Q: The target is a bacterial leucine-binding protein domain-containing protein.

Target sequence: MGINPYAYYYETDVPMIQKIRAFNEKHHPDVKHRPNSYLQGWFTGMVFAKCAEICLGNGWDLNGDNLVKALESIKDWDVGGLMPPVTFVNHKVPVGRVYRADAAKKRFVPVSDWIRLK

Starting minibinder: SNFLADFLFFNEGIENFLKYEGIDLPKYKKAKKILKKGRDDFDDYDDALKLFIKLIKYLFDDDEEEVIDFFKELMGENSEKLLKKFKKALKEIN

Computed backbone of the complex, before any changes:
Amino acid sequence: MGINPYAYYYETDVPMIQKIRAFNEKHHPDVKHRPNSYLQGWFTGMVFAKCAEICLGNGWDLNGDNLVKALESIKDWDVGGLMPPVTFVNHKVPVGRVYRADAAKKRFVPVSDWIRLK
Amino acid sequence: SNFLADFLFFNEGIENFLKYEGIDLPKYKKAKKILKKGRDDFDDYDDALKLFIKLIKYLFDDDEEEVIDFFKELMGENSEKLLKKFKKALKEIN
Repeated sequence: MGINPYAYYYETDVPMIQKIRAFNEKHHPDVKHRPNSYLQGWFTGMVFAKCAEICLGNGWDLNGDNLVKALESIKDWDVGGLMPPVTFVNHKVPVGRVYRADAAKKRFVPVSDWIRLK
Repeated sequence: SNFLADFLFFNEGIENFLKYEGIDLPKYKKAKKILKKGRDDFDDYDDALKLFIKLIKYLFDDDEEEVIDFFKELMGENSEKLLKKFKKALKEIN
């Protein structure tokens, strides 16, 4: 099996997993496991915040054109080990894809899916 | 098309996040409908942010501590301006 694009919830040595687990232990202590699709949701929110941060740091208005410019400027973004460092190579992501493939991502057809590792 | 809506609301991750928060099926369908409608109705971050906050409040049963904690975990260390914008939007929705 190739590389999973997200760290697993049980990889407790990964800093971003530690943060997500601490959040869930505080707010949902009876939930013991989260699937990788849950971690994909965290990544989506992180990209939403990162693009806005880039705009604000550059003094750009927070509009669609500038958010795309911010997205395209992301290079080797350290996401706390949730996945390999992130670089966006396409300002338009069909059906919500927000990262480019690495060696494991070459198994994912850009027009077909999110790299479900199947 | 609206980048913010495409990015936020058709991203399978948010849909899966809804599914795995233990939201019952009627709440899940309603949240998905809200996301789809918001996709078509706005062109800037403030509108997208307010819709995002409405969705997150709905998912967390209006637990503001959880909503604020969640958004803080999404932000980087130099995000005081973004946190201020988030808190302003949160007050405007309430």

A: All structures and outcomes here are computed, so they describe binding as a model predicts it, with nothing measured.

Q: Round 1 edits the binder with N16Q/E73D. N16 touches target S37, while E73 forms a salt bridge with target K19 and lies against W42. What happens?

A: The pair ranks lower than the parent sequence, here the starting design. Q16 has no lasting contact. D73 still meets target K19 and W42, but a backbone hydrogen bond replaces the salt bridge, and the binder shifts. Either change in side-chain length could be responsible.

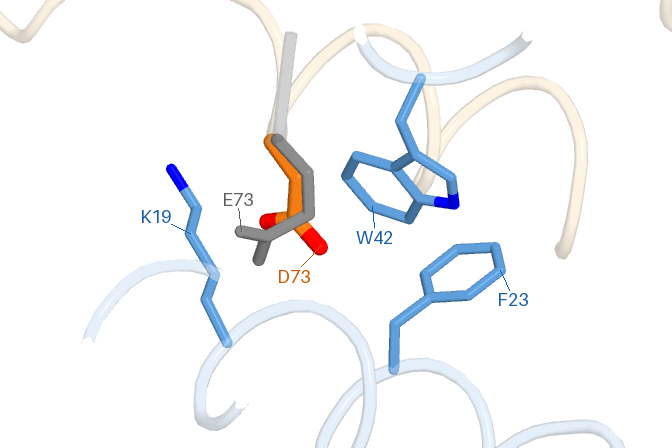
E73D near target K19, F23 and W42, with the old side chain gray, the new one orange and target residues blue. Throughout, dashed lines are the polar contacts of just the one model drawn; a bond that most other predictions lack is treated as absent in the text.

Q: Round 2 is A48S/E66D. Binder A48 rests against target F48, and E66 touches target F23, H27 and H28, hydrogen-bonding to the last.

A: This is predicted to be very harmful, and the binder can no longer be placed reliably. Serine may be too polar beside the phenyl ring, or aspartate too short to reach the histidines.

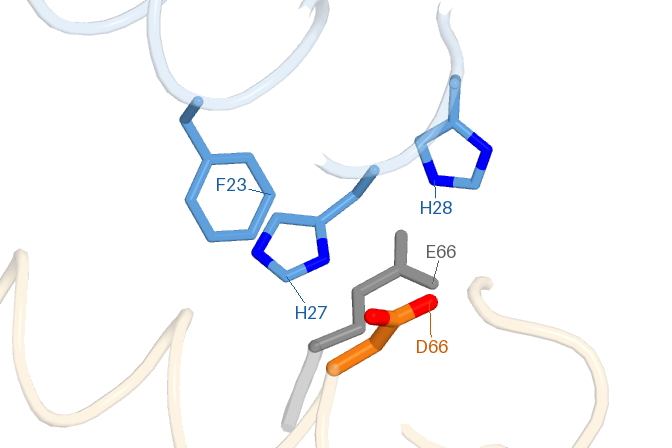
E66D with target F23, H27 and H28.

Q: What about L4H/E21W in round 3? Binder L4, in helix 1, touches target L67, and E21, in helix 2, pairs with target R34.

A: Together they are expected to reduce affinity. W21 reaches target F23, Y38 and W42, but the salt bridge is gone and H4 finds no regular partner. The new aromatic contacts apparently cannot repay the loss of a charge pair and a nonpolar contact.

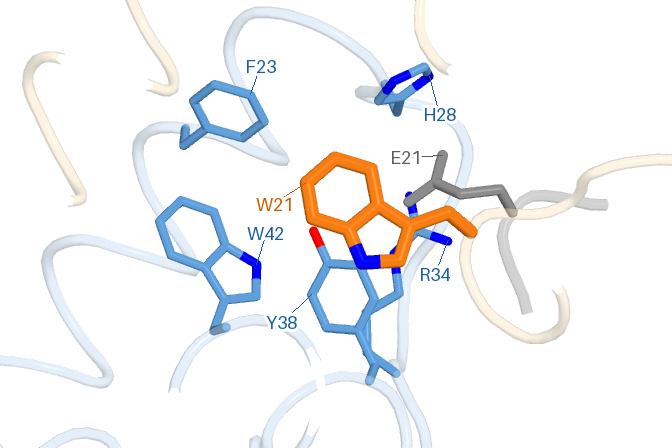
E21W among target F23, H28, R34, Y38 and W42.

Q: Round 4 brings L49R/L74F. Binder L49 leans on target F48, while L74, in helix 5, sits against target W42, G45 and M46.

A: The design ranks far lower, with no dependable docked structure. Arginine puts a charge on a nonpolar patch, and phenylalanine may be too bulky where leucine fits close to the target helix. Either could be enough.

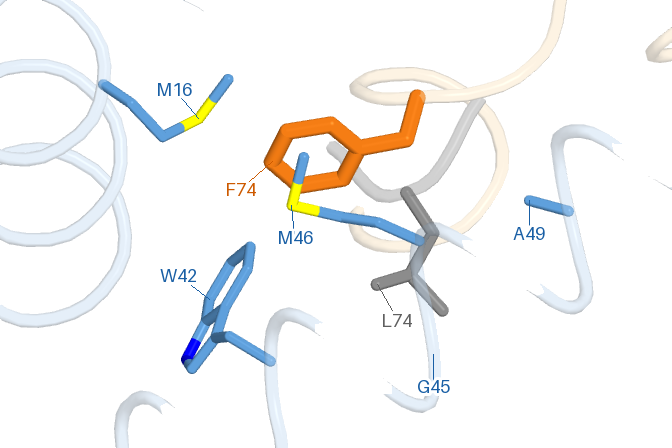
L74F beside target M16, W42, G45, M46 and A49.

Q: Round 5 combines L8P/E12D/Y20D/K81F. Binder L8 has no stable contact, E12 grazes target Q40, Y20 touches target P35, and K81 touches target L56.

A: The set is predicted to be harmful. P8 meets target V93 and F81 keeps L56, but D12 and D20 engage nothing. The binder moves, and its N11 loses a hydrogen bond to target T44. Proline may distort helix 1, and removing the tyrosine ring may also cost something.

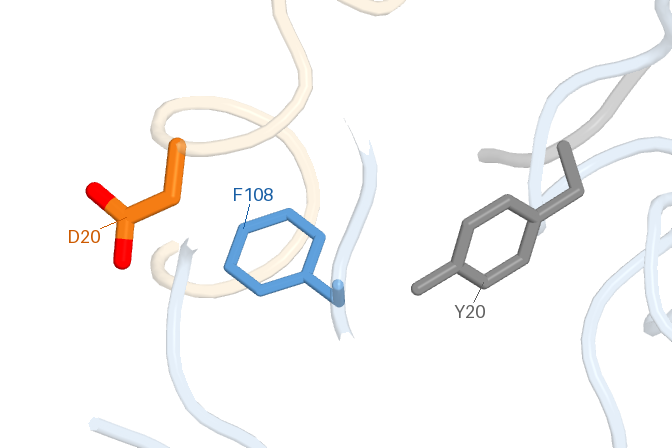
Y20D near target F108, with the old binder overlaid on the new pose.

Q: Round 6 tries Y20F/L74Y, at the binder residues facing target P35 and the W42, G45 and M46 patch. How does it fare?

A: It ranks much lower, and the model cannot settle on a binding arrangement. Y20F removes only a hydroxyl, whereas L74Y again puts a ring in leucine's place. Crowding at 74 is the likelier cause, though it is not isolated.

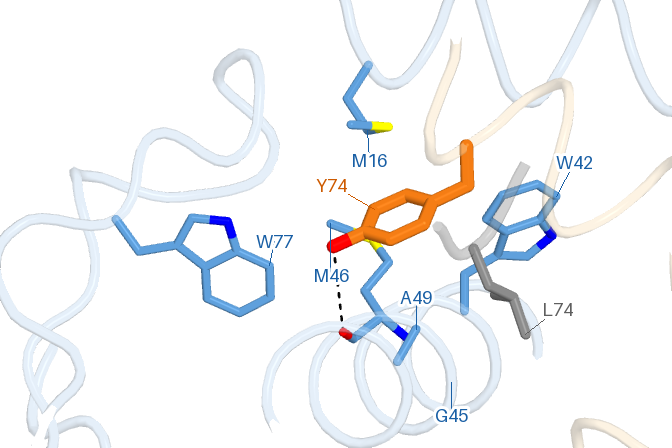
L74Y with target M16, W42, G45, M46, A49 and W77.

Q: Round 7 is F7Y/Y45F/F52I/F60L. Binder F7 touches target V47 and F48, F52 touches target F48, and F60 touches target F23. The loop residue Y45 covers target F48, A52, L62 and L67, with a backbone hydrogen bond to L62.

A: Affinity is expected to fall. The binder repositions, leaving Y7 only skimming target F88 and H91. F45 loses target A52 and the backbone bond, I52 keeps F48, and L60 moves to target Y38 and G41. Individually conservative swaps may add up to a poorer fit.

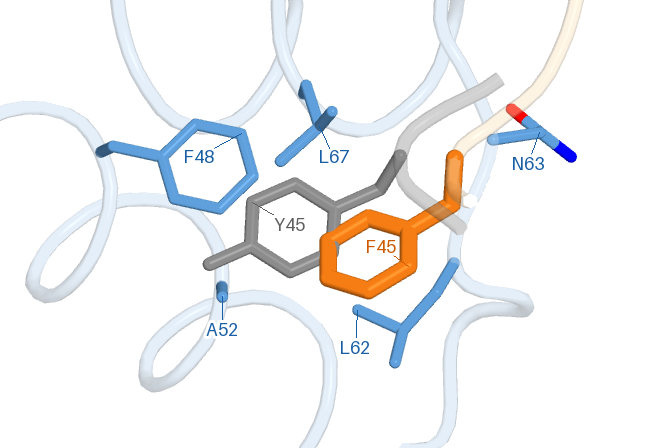
Y45F against target F48, A52, L62, N63 and L67.

Q: And D6E/E12Q in round 8? Binder D6 has no persistent contact, and E12 only brushes target Q40.

A: This ranks lower. E6 just reaches target L71 and H91, and Q12 still brushes Q40. The binder shifts, pulling its N11 and I14 off target T44, but the edited residues' own contacts do not explain why.

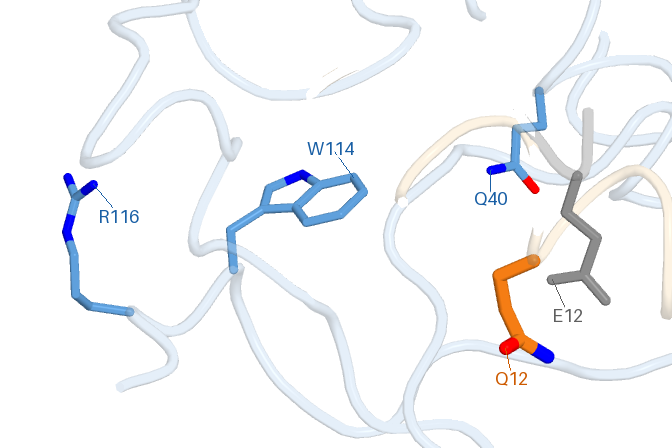
E12Q near target Q40, W114 and R116.

Q: Round 9 makes F3Y/D43Q/E65Q/F70Y. Binder F3 contacts target L67, V68 and L71, and D43 skims target N63 and G64. E65 forms a salt bridge with target K26, and F70 lies against target F23 and W42.

A: The prediction is that these are harmful. In a shifted complex, Y3 keeps only target V68, Q43 is disengaged, and Q65 gives up the salt bridge, merely grazing target H27. Y70 retains both partners. The lost charge pair and thinner nonpolar contact are plausible causes.

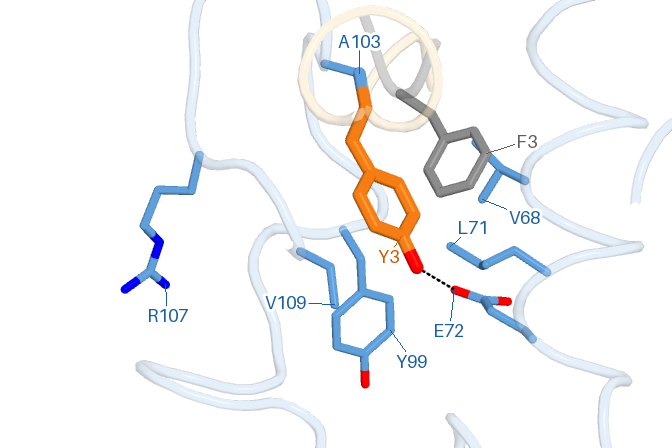
F3Y with target V68, L71, E72 and nearby residues.

Q: Round 10 is Y45V/E66K. Binder Y45 spans target F48, A52, L62 and L67, and E66 lies along target F23, H27 and H28.

A: The pair is predicted to be helpful and becomes the parent sequence. V45 makes no sustained contact, while K66 touches target F23 and H27 and keeps the hydrogen bond to H28. Lysine's length may preserve a reach that aspartate lacks. Still, the contacts do not explain the gain, and neither edit can take sole credit.

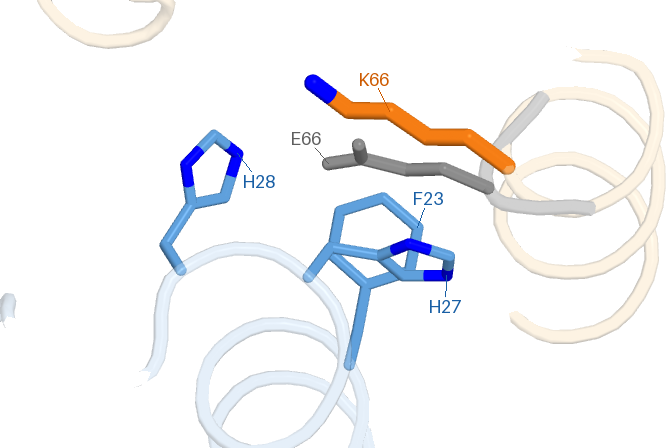
E66K beside target F23, H27 and H28.

Q: Round 11 adds Y58L/E73D/G76S/E77D to that. Binder Y58 and E77 have no regular target partners, E73 touches target K19 and W42, and the backbone of G76 hydrogen-bonds to target E53.

A: The result ranks higher, so all are carried forward. L58 stays off the interface, and D73 adds a backbone hydrogen bond with target K19. S76 touches and hydrogen-bonds to target W77. D77 forms a salt bridge with target K50 and a backbone bond with E53, despite their like charges. This better-anchored loop probably helps. E73D also appeared in the lower-ranked round 1, so its own effect is unclear.

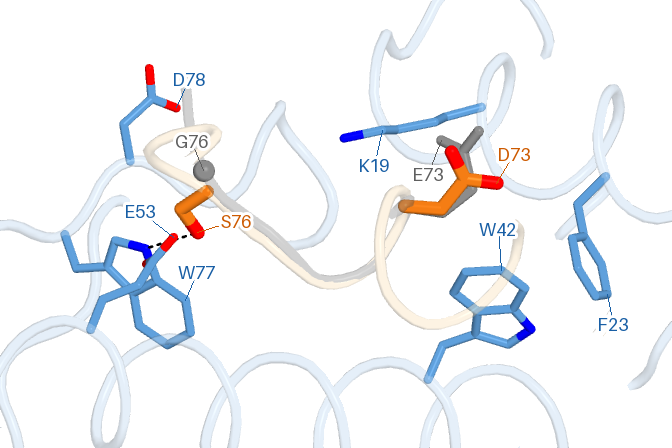
E73D and G76S with target K19, F23, W42, E53, W77 and D78.

Q: Round 12 is F17Y/D69E. Binder F17 now contacts target Y38, G41 and W42. D69 touches target F23, pairs with K26 and hydrogen-bonds to H27.

A: These are expected to reduce affinity sharply. Y17 keeps only target Y38, and E69 holds both polar links but leaves F23. Binder helix 1 also loses contacts. An extra hydroxyl or methylene may be enough to disturb a close fit against these target rings.

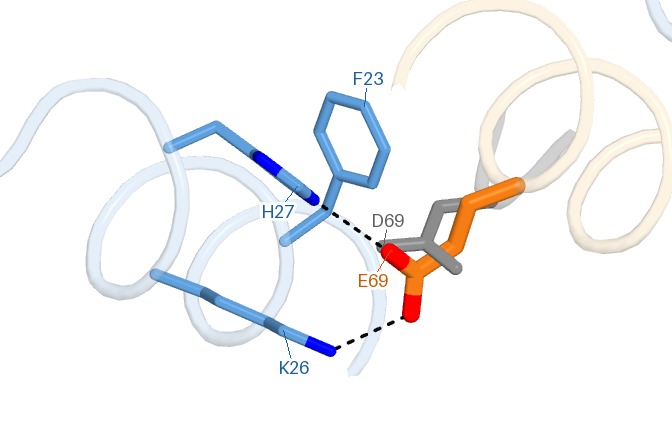
D69E near target F23, K26 and H27.

Q: In round 13 comes L74Y/S76A. Binder L74 still meets target W42, G45 and M46, and S76 bonds to target W77.

A: The ranking drops steeply, and no trustworthy complex emerges. Alanine lacks serine's hydrogen-bonding hydroxyl. Moreover, every design with an aromatic residue at 74 has fared this way, with different accompanying edits, which suggests that the site has no room for a ring.

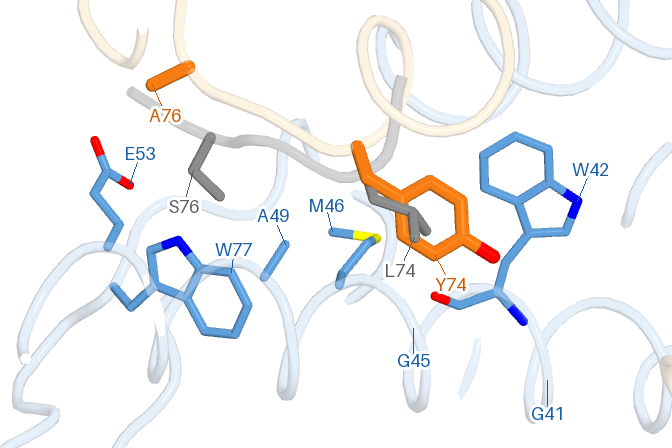
L74Y and S76A with target G41, W42, G45, M46, A49, E53 and W77.

Q: What does round 14, L49W/K66S, do? Binder L49 touches target F48 and L62, and K66 reaches target F23, H27 and H28.

A: It is predicted to be harmful. W49 keeps the same partners, but nearby binder V45 and A48 lose backbone bonds to target G64 and L62. S66 retains only a hydrogen bond to target H27. Tryptophan may push its neighbours away, and serine, like aspartate, may be too short at 66.

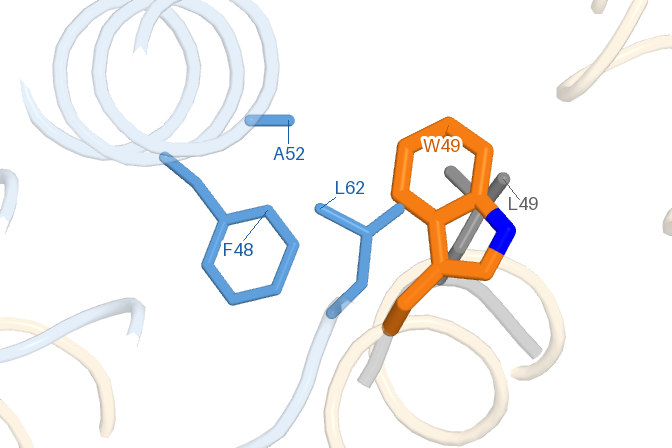
L49W against target F48, A52 and L62.

Q: Round 15 is F70V/L82T. Binder F70 contacts target F23 and W42, and L82, in helix 6, contacts target A52, E53 and L56.

A: This ranks far below the parent sequence, with the binder's placement left uncertain. Both replacements are smaller and branch next to the backbone, so they probably leave gaps and suit their helices less well.

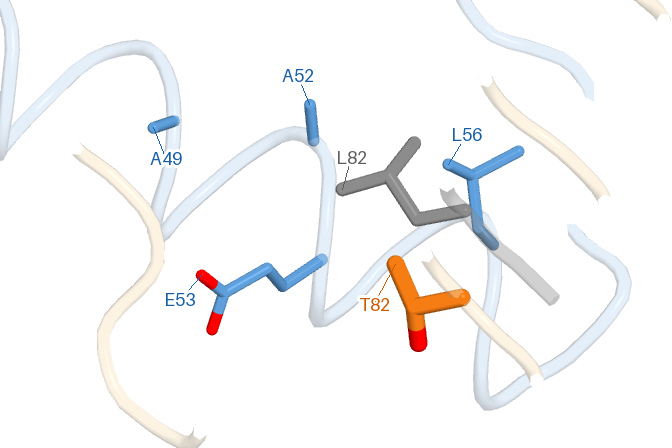
L82T beside target A49, A52, E53 and L56.

Q: Round 16 tries D43H/F60W. Binder D43, in helix 3, sits near the like charge of target D65, and F60 touches target F23.

A: The pair is expected to enhance affinity and becomes the parent sequence. H43 touches and hydrogen-bonds to target D65, while W60 stays against F23. Binder L4 and L8 gain contacts with target E72 and C51, respectively, though some contacts elsewhere go. Turning a repulsion into a hydrogen bond is a likely reason, but the larger ring at 60 may contribute.

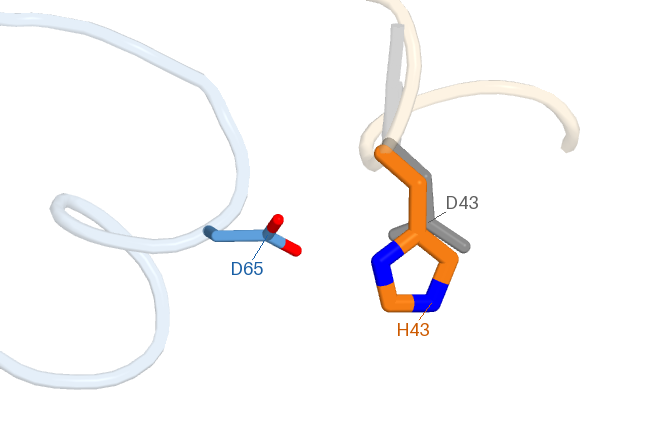
D43H next to target D65.

Q: Round 17 is D69F/S76G. Binder D69 touches target F23, pairs with K26 and bonds to H27, while S76 bonds to target W77.

A: The predicted harm is large, and the model finds no convincing placement. Phenylalanine can make neither of aspartate's polar links. Earlier parent sequences docked with glycine at 76, which points toward D69F, although losing the serine could matter too.

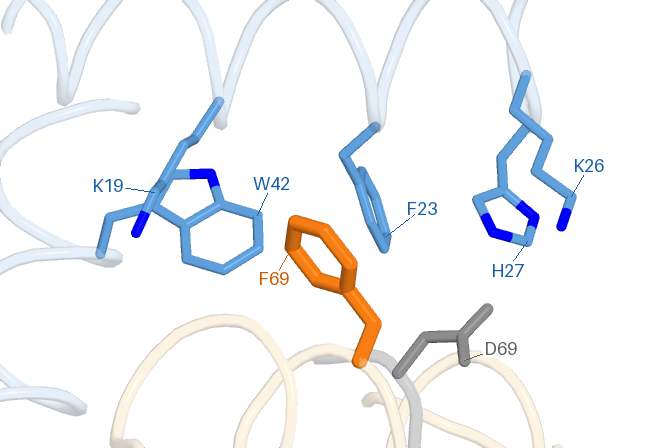
D69F among target K19, F23, K26, H27 and W42.

Q: Which design is best overall?

A: The one from round 16, carrying D43H/Y45V/Y58L/F60W/E66K/E73D/G76S/E77D. It ranks far higher than the start, and its interface is predicted with confidence.

Final sequence: SNFLADFLFFNEGIENFLKYEGIDLPKYKKAKKILKKGRDDFHDVDDALKLFIKLIKLLWDDDEEKVIDFFKDLMSDNSEKLLKKFKKALKEIN

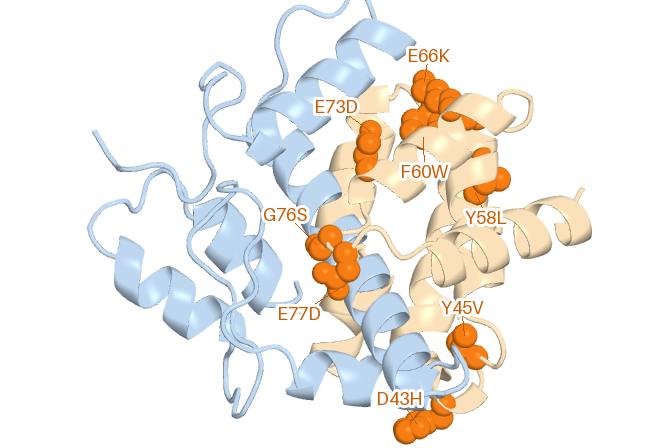
The whole final complex, with the target pale blue, the binder pale orange and the side chains that differ from the start as orange spheres.

Q: What does this target want from a binder?

A: The predictions favor a closely fitted nonpolar core, though combined edits leave individual preferences as inferences. That means binder leucine at 74 against target W42, G45 and M46, and phenylalanines at 17 and 70 by target W42. Binder A48, L49 and F52 cover target F48, binder L82 meets target L56, and leucines at 4 and 8 face target V68 and L71.

Around that core, they favor polar side chains of suitable reach. Binder E21 pairs with target R34, binder E65 and D69 with target K26, and binder D77 with target K50. A long residue such as lysine at 66 reaches target H28, histidine at 43 complements target D65, and serine at 76 bonds to target W77.

They disfavor rings at 74, charge or extra bulk at 49, short side chains at 66, smaller ones at 70 and 82, and replacing aspartate at 69. Even an added hydroxyl or methylene deserves caution where the fit is already close.